# Nanobody variants against an archaeal TfoX family protein

The target is a TfoX family protein from Archaea, possibly a single domain of it.

Target sequence: MADVAELKAALVAALSPLDGITWKRMFGCDAVFYNDMIFALVWKEGRLGLKYTEPEDFAERMAHSGSDRWSPGGRTTKHWILIPSSVAESTSQLSGWASIAHATIL

Starting nanobody, numbered sequentially along the chain: QVQLVESGGGLVQPGGSLRLSCVASGFTISGFIINWFRQAPGKEREFVAGVNGIYNFTYYADSVKGRFTVSRDDAKNTVYLQMNSLKPEDTGVYYCKRIGRRGVPSLWGQGTQVTVSS

All structures and binding effects described here are computed predictions, not experimental measurements.

## 1. Y55G + S106R

The binder's Y55, in CDR2, packs against target P17, L18, D19 and H102, while its S106, in CDR3, grazes target E56. The modelled interface deteriorates sharply, and the starting design remains the parent. No reliable pose emerges. Glycine removes a broad aromatic surface, a plausible cause, although the arginine may also contribute.

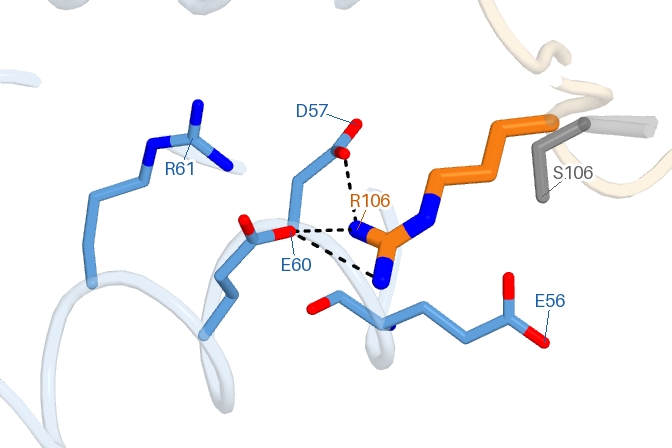
S106R near target E56, D57, E60 and R61, with the old side chain gray, the new one orange and target residues blue. Here and below, any dashes link polar atoms that lie close in one sampled model; the discussion ignores those that don't recur across predictions.

## 2. I54E + R101K

Binder I54 (CDR2) only brushes target L106, on which binder R101 (CDR3) packs. The pair is predicted to destabilize the complex greatly and is dropped. The nanobody cannot be placed with confidence. A carboxylate may be poorly suited to the leucine's surroundings, and lysine lacks arginine's flat guanidinium group, but the two effects cannot be separated.

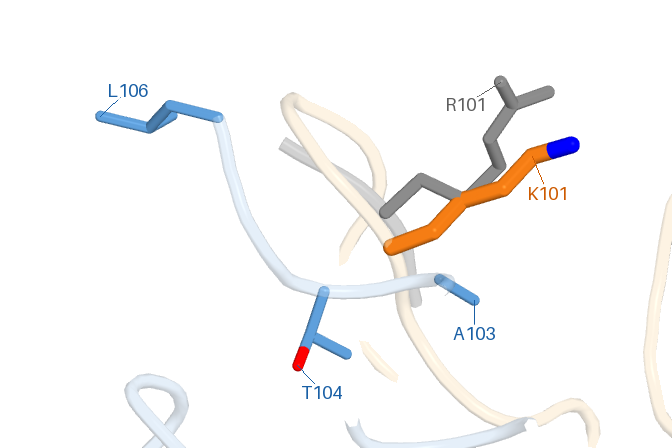
R101K beside target A103, T104 and L106.

## 3. I33V + N35D + I99Y

In CDR1, I33 packs on target S99 and I100, and N35 lightly touches I100. The binder's I99, in CDR3, also rests on target I100. The modelled interaction gets stronger, and this variant becomes the parent.

Binder Y99 keeps the I100 contact, adds packing on target D57 and hydrogen-bonds to target R61. V33 retains only target S99, and D35 just reaches R61 and I100. Elsewhere, binder N52 gains packing and a hydrogen bond with target S99, while binder R101 no longer packs on target L106. Tyrosine plausibly suits a spot where nonpolar and charged residues meet, though no single mutation can be credited.

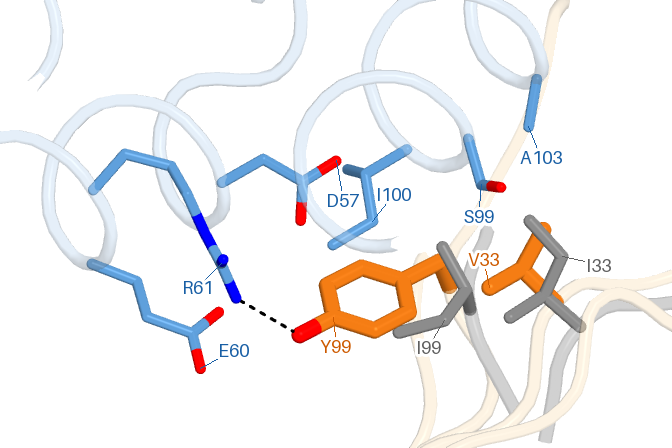
I99Y and I33V among target D57, E60, R61, S99, I100 and A103.

## 4. R101H

In the new parent, binder R101 makes only glancing contact with target A103, T104 and L106. With histidine, the modelled interface improves, and the mutation is carried forward. H101 packs on both A103 and L106 of the target. A compact ring probably settles against these nonpolar side chains more readily than a long, flexible, charged chain does.

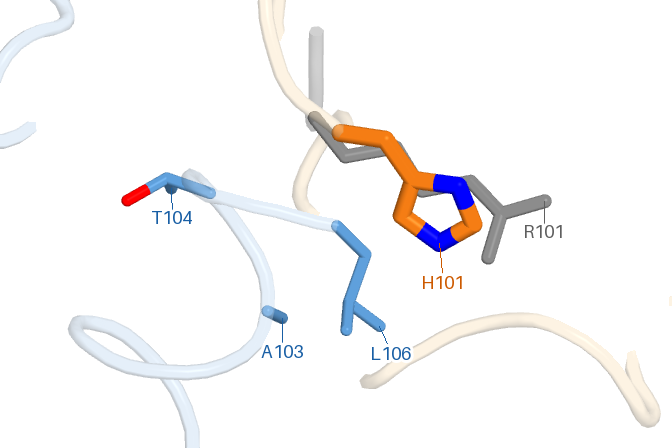
R101H next to target A103, T104 and L106.

## 5. G31K + G53L

Neither binder glycine, G31 in CDR1 or G53 in CDR2, touches the target consistently. Replacing them is predicted to stabilize the complex, so both mutations join the parent. The new side chains make no steady contact either. Binder F57 gains packing on target S99, while binder Y55 loses target H102 and binder D62 loses its hydrogen bond to target Q93. These contacts do not explain the gain, although replacing glycines might stiffen the loops.

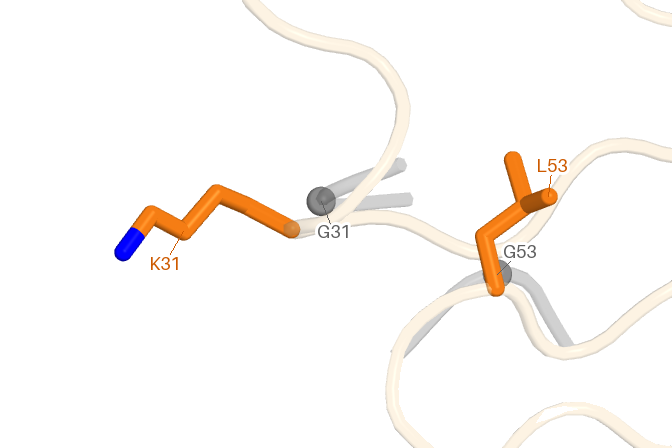
G31K and G53L, with no target residue close enough to be drawn.

## 6. F32Y + I34M

Binder F32 and I34, both in CDR1, have no lasting contact with the target. The modelled interaction strengthens, making this variant the parent. Y32 and M34 also stay off the target, and binder F57 loses its packing on target S99. Any benefit is presumably indirect, perhaps through the way CDR1 is supported.

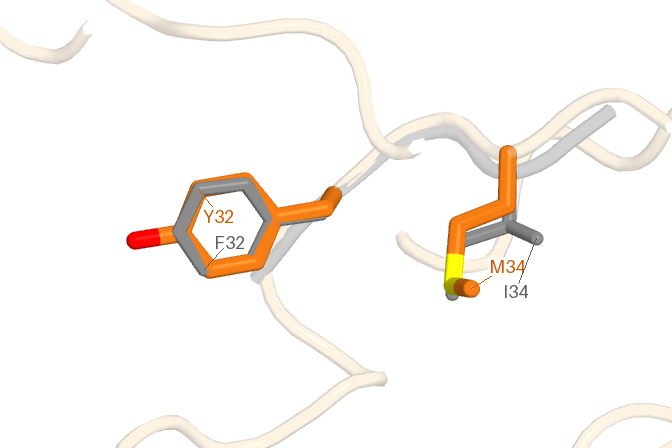
F32Y and I34M, with no target residue within drawing range.

## 7. H101Y

Binder H101 lies against target A103 and L106. Tyrosine is predicted to destabilize the complex severely and is not kept. Y101 packs on target T104 instead. Its neighbor, binder R102, loses packing on target M37 and I105 and a backbone hydrogen bond with T104, although binder F57 regains target S99. The larger ring seems to shift CDR3 away from a close fit.

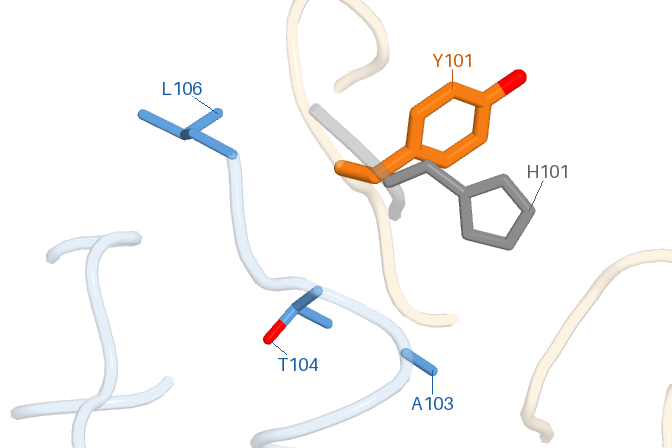
H101Y with target A103, T104 and L106.

## 8. V33I + H101R

Binder V33 packs on target S99 and A103, and binder H101 on target A103 and L106. With both starting residues restored, the modelled interface deteriorates markedly, and the parent stands. I33 adds target I100, but R101 keeps only L106. Binder R102 loses packing on target I105 and its backbone hydrogen bonds with T104 and L106. The weakened CDR3 contacts probably outweigh the extra packing, in keeping with variant 4.

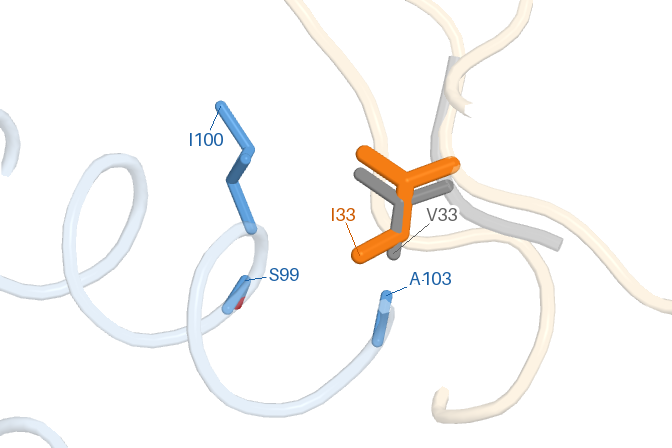
V33I near target S99, I100 and A103.

## 9. I54F + Y59V

In CDR2, I54 grazes target L106 and Y59 packs on target G96. The modelled interaction gets much weaker, and neither mutation is retained. No dependable pose is found. A helical glycine leaves a flat surface that an aromatic ring can cover and valine may not reach. Alternatively, phenylalanine may be too bulky at binder position 54.

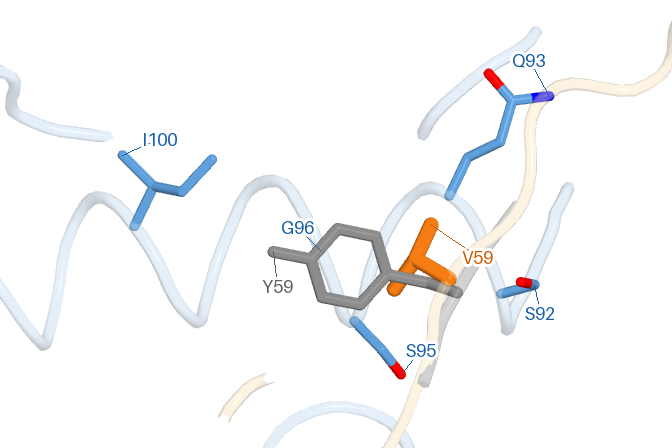
Y59V laid onto the parent's pose, with target S92, Q93, S95, G96 and I100.

## 10. V33M + Y59I + G100V

Binder V33 contacts target S99 and A103, Y59 covers target G96, and the CDR3 residue G100 skims target A103 and T104. A large predicted destabilization leaves the parent unchanged. The binding pose becomes uncertain. Added bulk at binder positions 33 and 100 could crowd the target helix, and the ring at 59 is again missing.

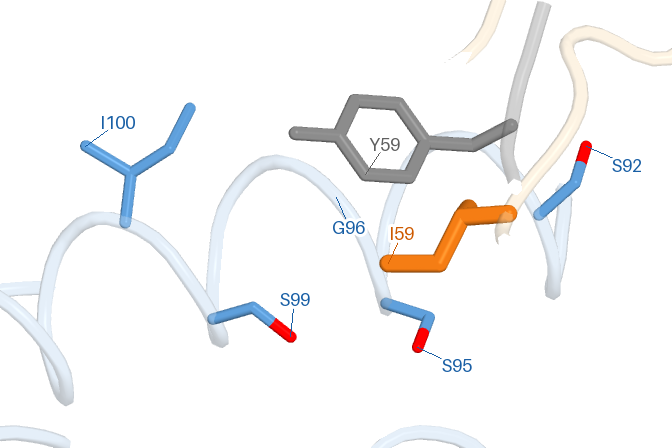
Y59I beside target S92, S95, G96, S99 and I100.

## 11. Y55F + Y99D

Binder Y55 rests on the target's P17–D19 loop. Binder Y99 packs on target D57 and I100 and hydrogen-bonds to R61. The modelled interface deteriorates greatly, so the variant is set aside. It has no trustworthy pose. Aspartate removes a ring and brings negative charge near target D57 and E60, a likely penalty, though the lost hydroxyl at binder position 55 may also matter.

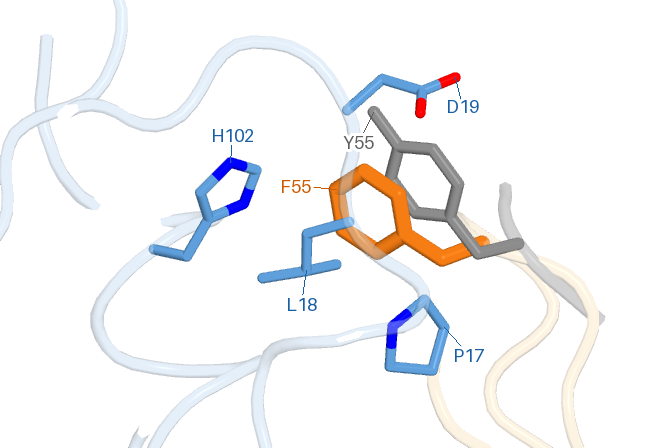
Y55F against target P17, L18, D19 and H102.

## 12. H101R + R102S

Binder H101 packs on target A103 and L106. Binder R102 packs on target M37 and I105, and its backbone hydrogen-bonds to those of T104 and L106. The modelled interaction gets weaker, and the parent is kept. R101 holds only target L106, and S102 only the backbone bond to that residue. Serine is probably too short to replace arginine's packing, but the loss of histidine confounds the comparison.

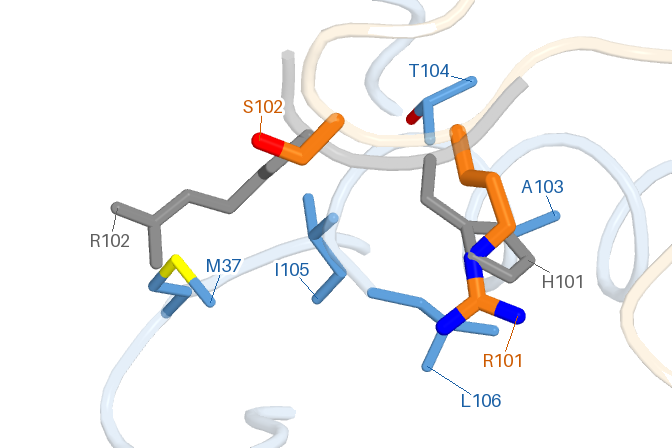
R102S and H101R alongside target M37, A103, T104, I105 and L106.

## 13. D35N + H101R + R102S

In the parent, binder D35 forms a salt bridge with target R61, while binder H101 and R102 engage target M37 and A103–L106. This combination is predicted to destabilize the complex strongly and is discarded.

The CDR3 pair loses the same contacts as in variant 12. N35 merely brushes target I100, and binder Y99 switches its hydrogen bond from target R61 to E60. Only D35N distinguishes this variant from variant 12, so the steeper decline suggests that the negative charge facing R61 is valuable.

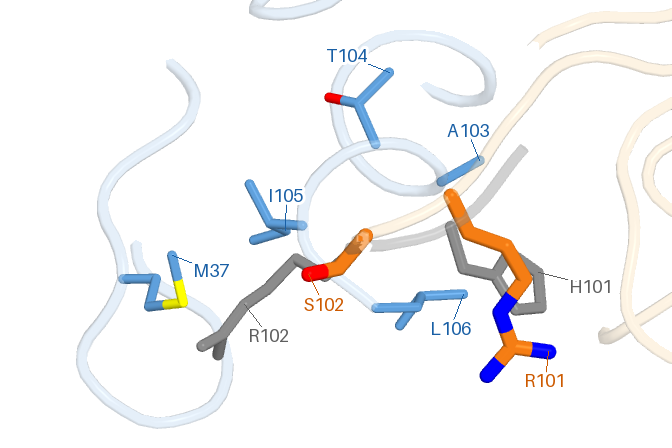
R102S and H101R in this variant, with target M37, A103, T104, I105 and L106.

## 14. Y55T + Y59F

These two CDR2 tyrosines pack on the target, Y55 on P17–D19 and Y59 on G96. The modelled interaction weakens drastically, and both tyrosines stay. No convincing pose remains. Threonine likely covers too little of the target loop, although an effect of removing the Y59 hydroxyl cannot be excluded.

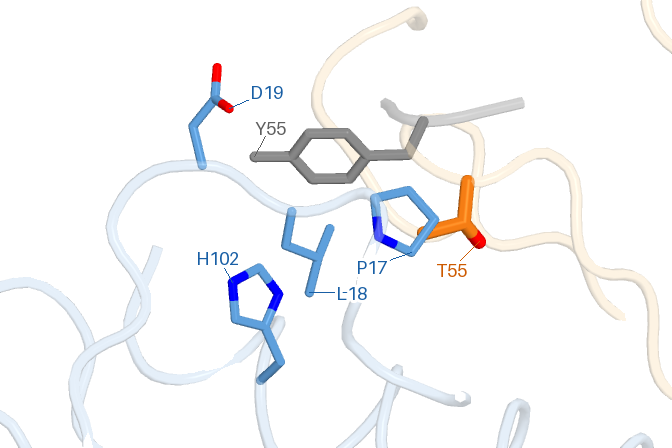
Y55T near target P17, L18, D19 and H102.

## 15. H101R + R102P

Binder H101 contacts target A103 and L106, and binder R102 combines packing on target M37 and I105 with two backbone hydrogen bonds. The modelled interface deteriorates, and the pair is not adopted. P102 packs on target T104, I105 and L106, but loses M37 and both bonds. Binder R101 and V33 both miss target A103. Proline has no backbone NH to donate, which may contribute alongside the loss of histidine.

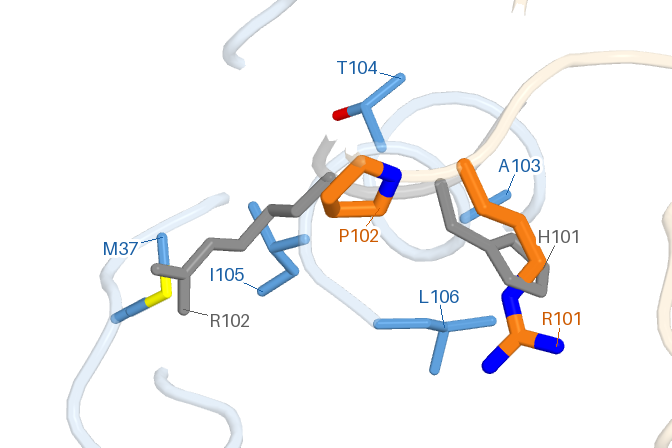
R102P and H101R with target M37, A103, T104, I105 and L106.

## 16. G100L

Binder G100 makes only faint contact with target A103 and T104. Leucine alone is predicted to destabilize the complex heavily, so glycine is retained. The model yields no reliable pose, as with the variant containing G100V. There may be no room for a bulky side chain here, or CDR3 may need a backbone shape that favors glycine.

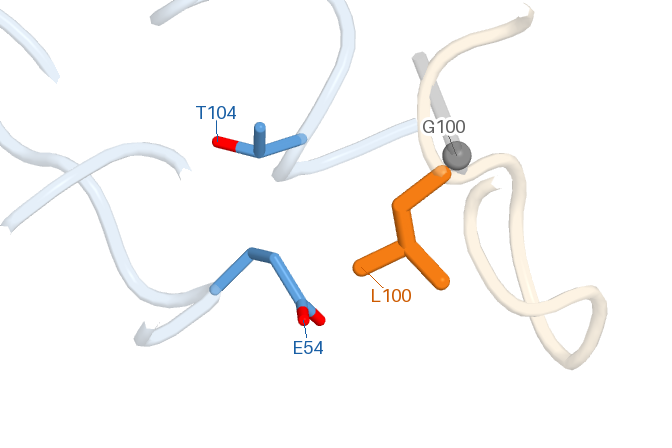
G100L near target E54 and T104.

## 17. H101R + R102S + S106R

Binder H101 and R102 hold target M37 and A103–L106, while binder S106 grazes target D57. The modelled interaction gets far weaker, and the parent is unchanged.

Binder R106 packs on target E56 and forms a salt bridge with it, and binder D62 regains its hydrogen bond to target Q93. However, R101 keeps only target L106, and S102 makes no backbone bonds. Since variant 12 differs only by lacking S106R and declines less, the new salt bridge may come at the cost of the loop's fit.

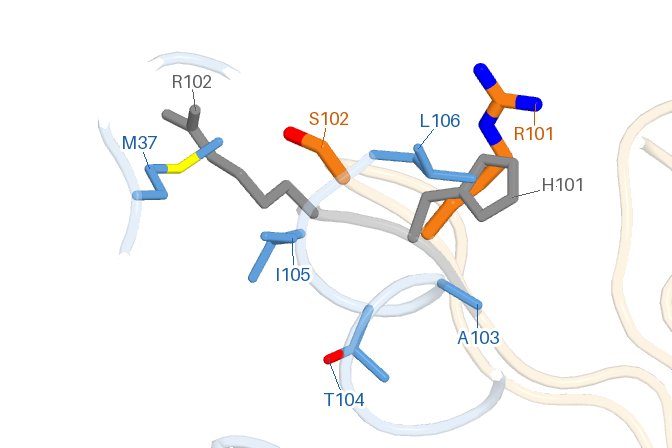
R102S and H101R facing target M37, A103, T104, I105 and L106.

## 18. N52G + Y55H + S106Y

Binder N52, in CDR2, hydrogen-bonds to target S99. Binder Y55 packs on target P17–D19, and binder S106 lightly touches target D57. The modelled interface deteriorates steeply, and none of the mutations is carried forward. The pose is unresolved. Glycine cannot supply the side-chain hydrogen bond, histidine offers a smaller ring, and tyrosine adds bulk, so any of the three could be responsible.

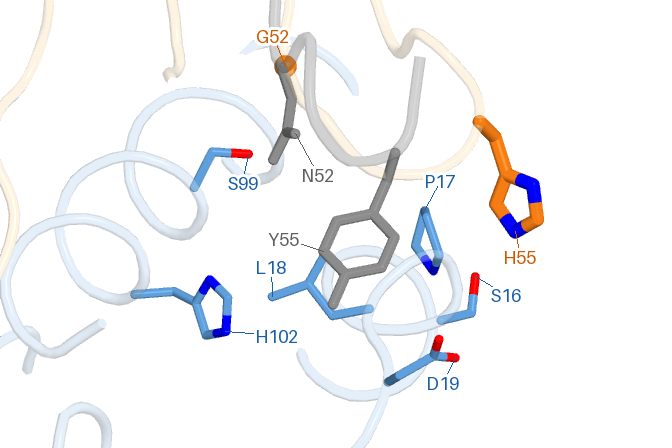
Y55H and N52G laid onto the parent's pose, with target S16, P17, L18, D19, S99 and H102.

## 19. Y55W + K97W + Y99N

Binder Y55 packs on target P17–D19. In CDR3, K97 forms salt bridges with target D57 and E60, and Y99 contacts target D57, R61 and I100. The mutations are predicted to destabilize the complex profoundly and are rejected. No confident placement is obtained. Losing both the positive charge and the ring beside the target's acidic helix is a plausible cause, and W55 may also fit poorly.

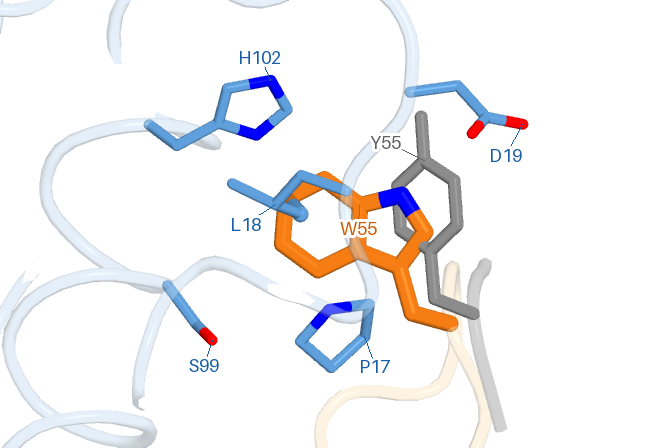
Y55W beside target P17, L18, D19, S99 and H102.

## What the target favors

The best design is variant 6, which carries G31K + F32Y + I33V + I34M + N35D + G53L + I99Y + R101H. Its interface is modelled with confidence, and its predicted binding is much stronger than that of the starting design.

Final sequence: QVQLVESGGGLVQPGGSLRLSCVASGFTISKYVMDWFRQAPGKEREFVAGVNLIYNFTYYADSVKGRFTVSRDDAKNTVYLQMNSLKPEDTGVYYCKRYGHRGVPSLWGQGTQVTVSS

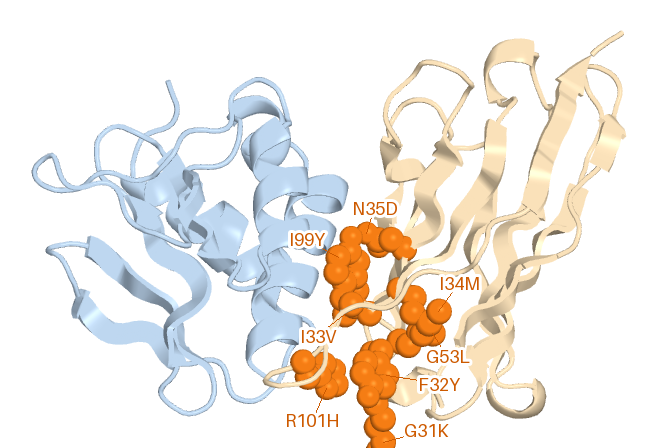
The final complex, with the target pale blue, the binder pale orange and side chains that differ from the start as orange spheres.

Along the target's E56–R61 stretch, the predictions favor complementary charges and aromatic rings. Binder K97 pairs with target D57 and E60, and binder D35 with R61. Binder Y99 spans target D57, R61 and I100, while framework residues F37 and W108 meet target E60 and E56.

At the target's C-terminal end, they favor a closely fitted CDR3. This means glycine at binder position 100, a compact histidine at 101 against target A103 and L106, and a residue at 102 that, like arginine, reaches target M37 and I105 while keeping its backbone hydrogen bonds.

On the remaining surface, binder Y55 and F57 cover the target loop around P17, Y59 lies on target G96, N52 bonds to target S99, and a small V33 fits against target S99 and A103. Every variant replacing Y55 or Y59 loses a reliable pose, although each also carries other mutations.

The predictions argue most directly against leucine at binder position 100 and tyrosine or arginine at 101. In the background tested, they also disfavor removing the charge of binder D35 or placing arginine at 106, even though that arginine gains a salt bridge.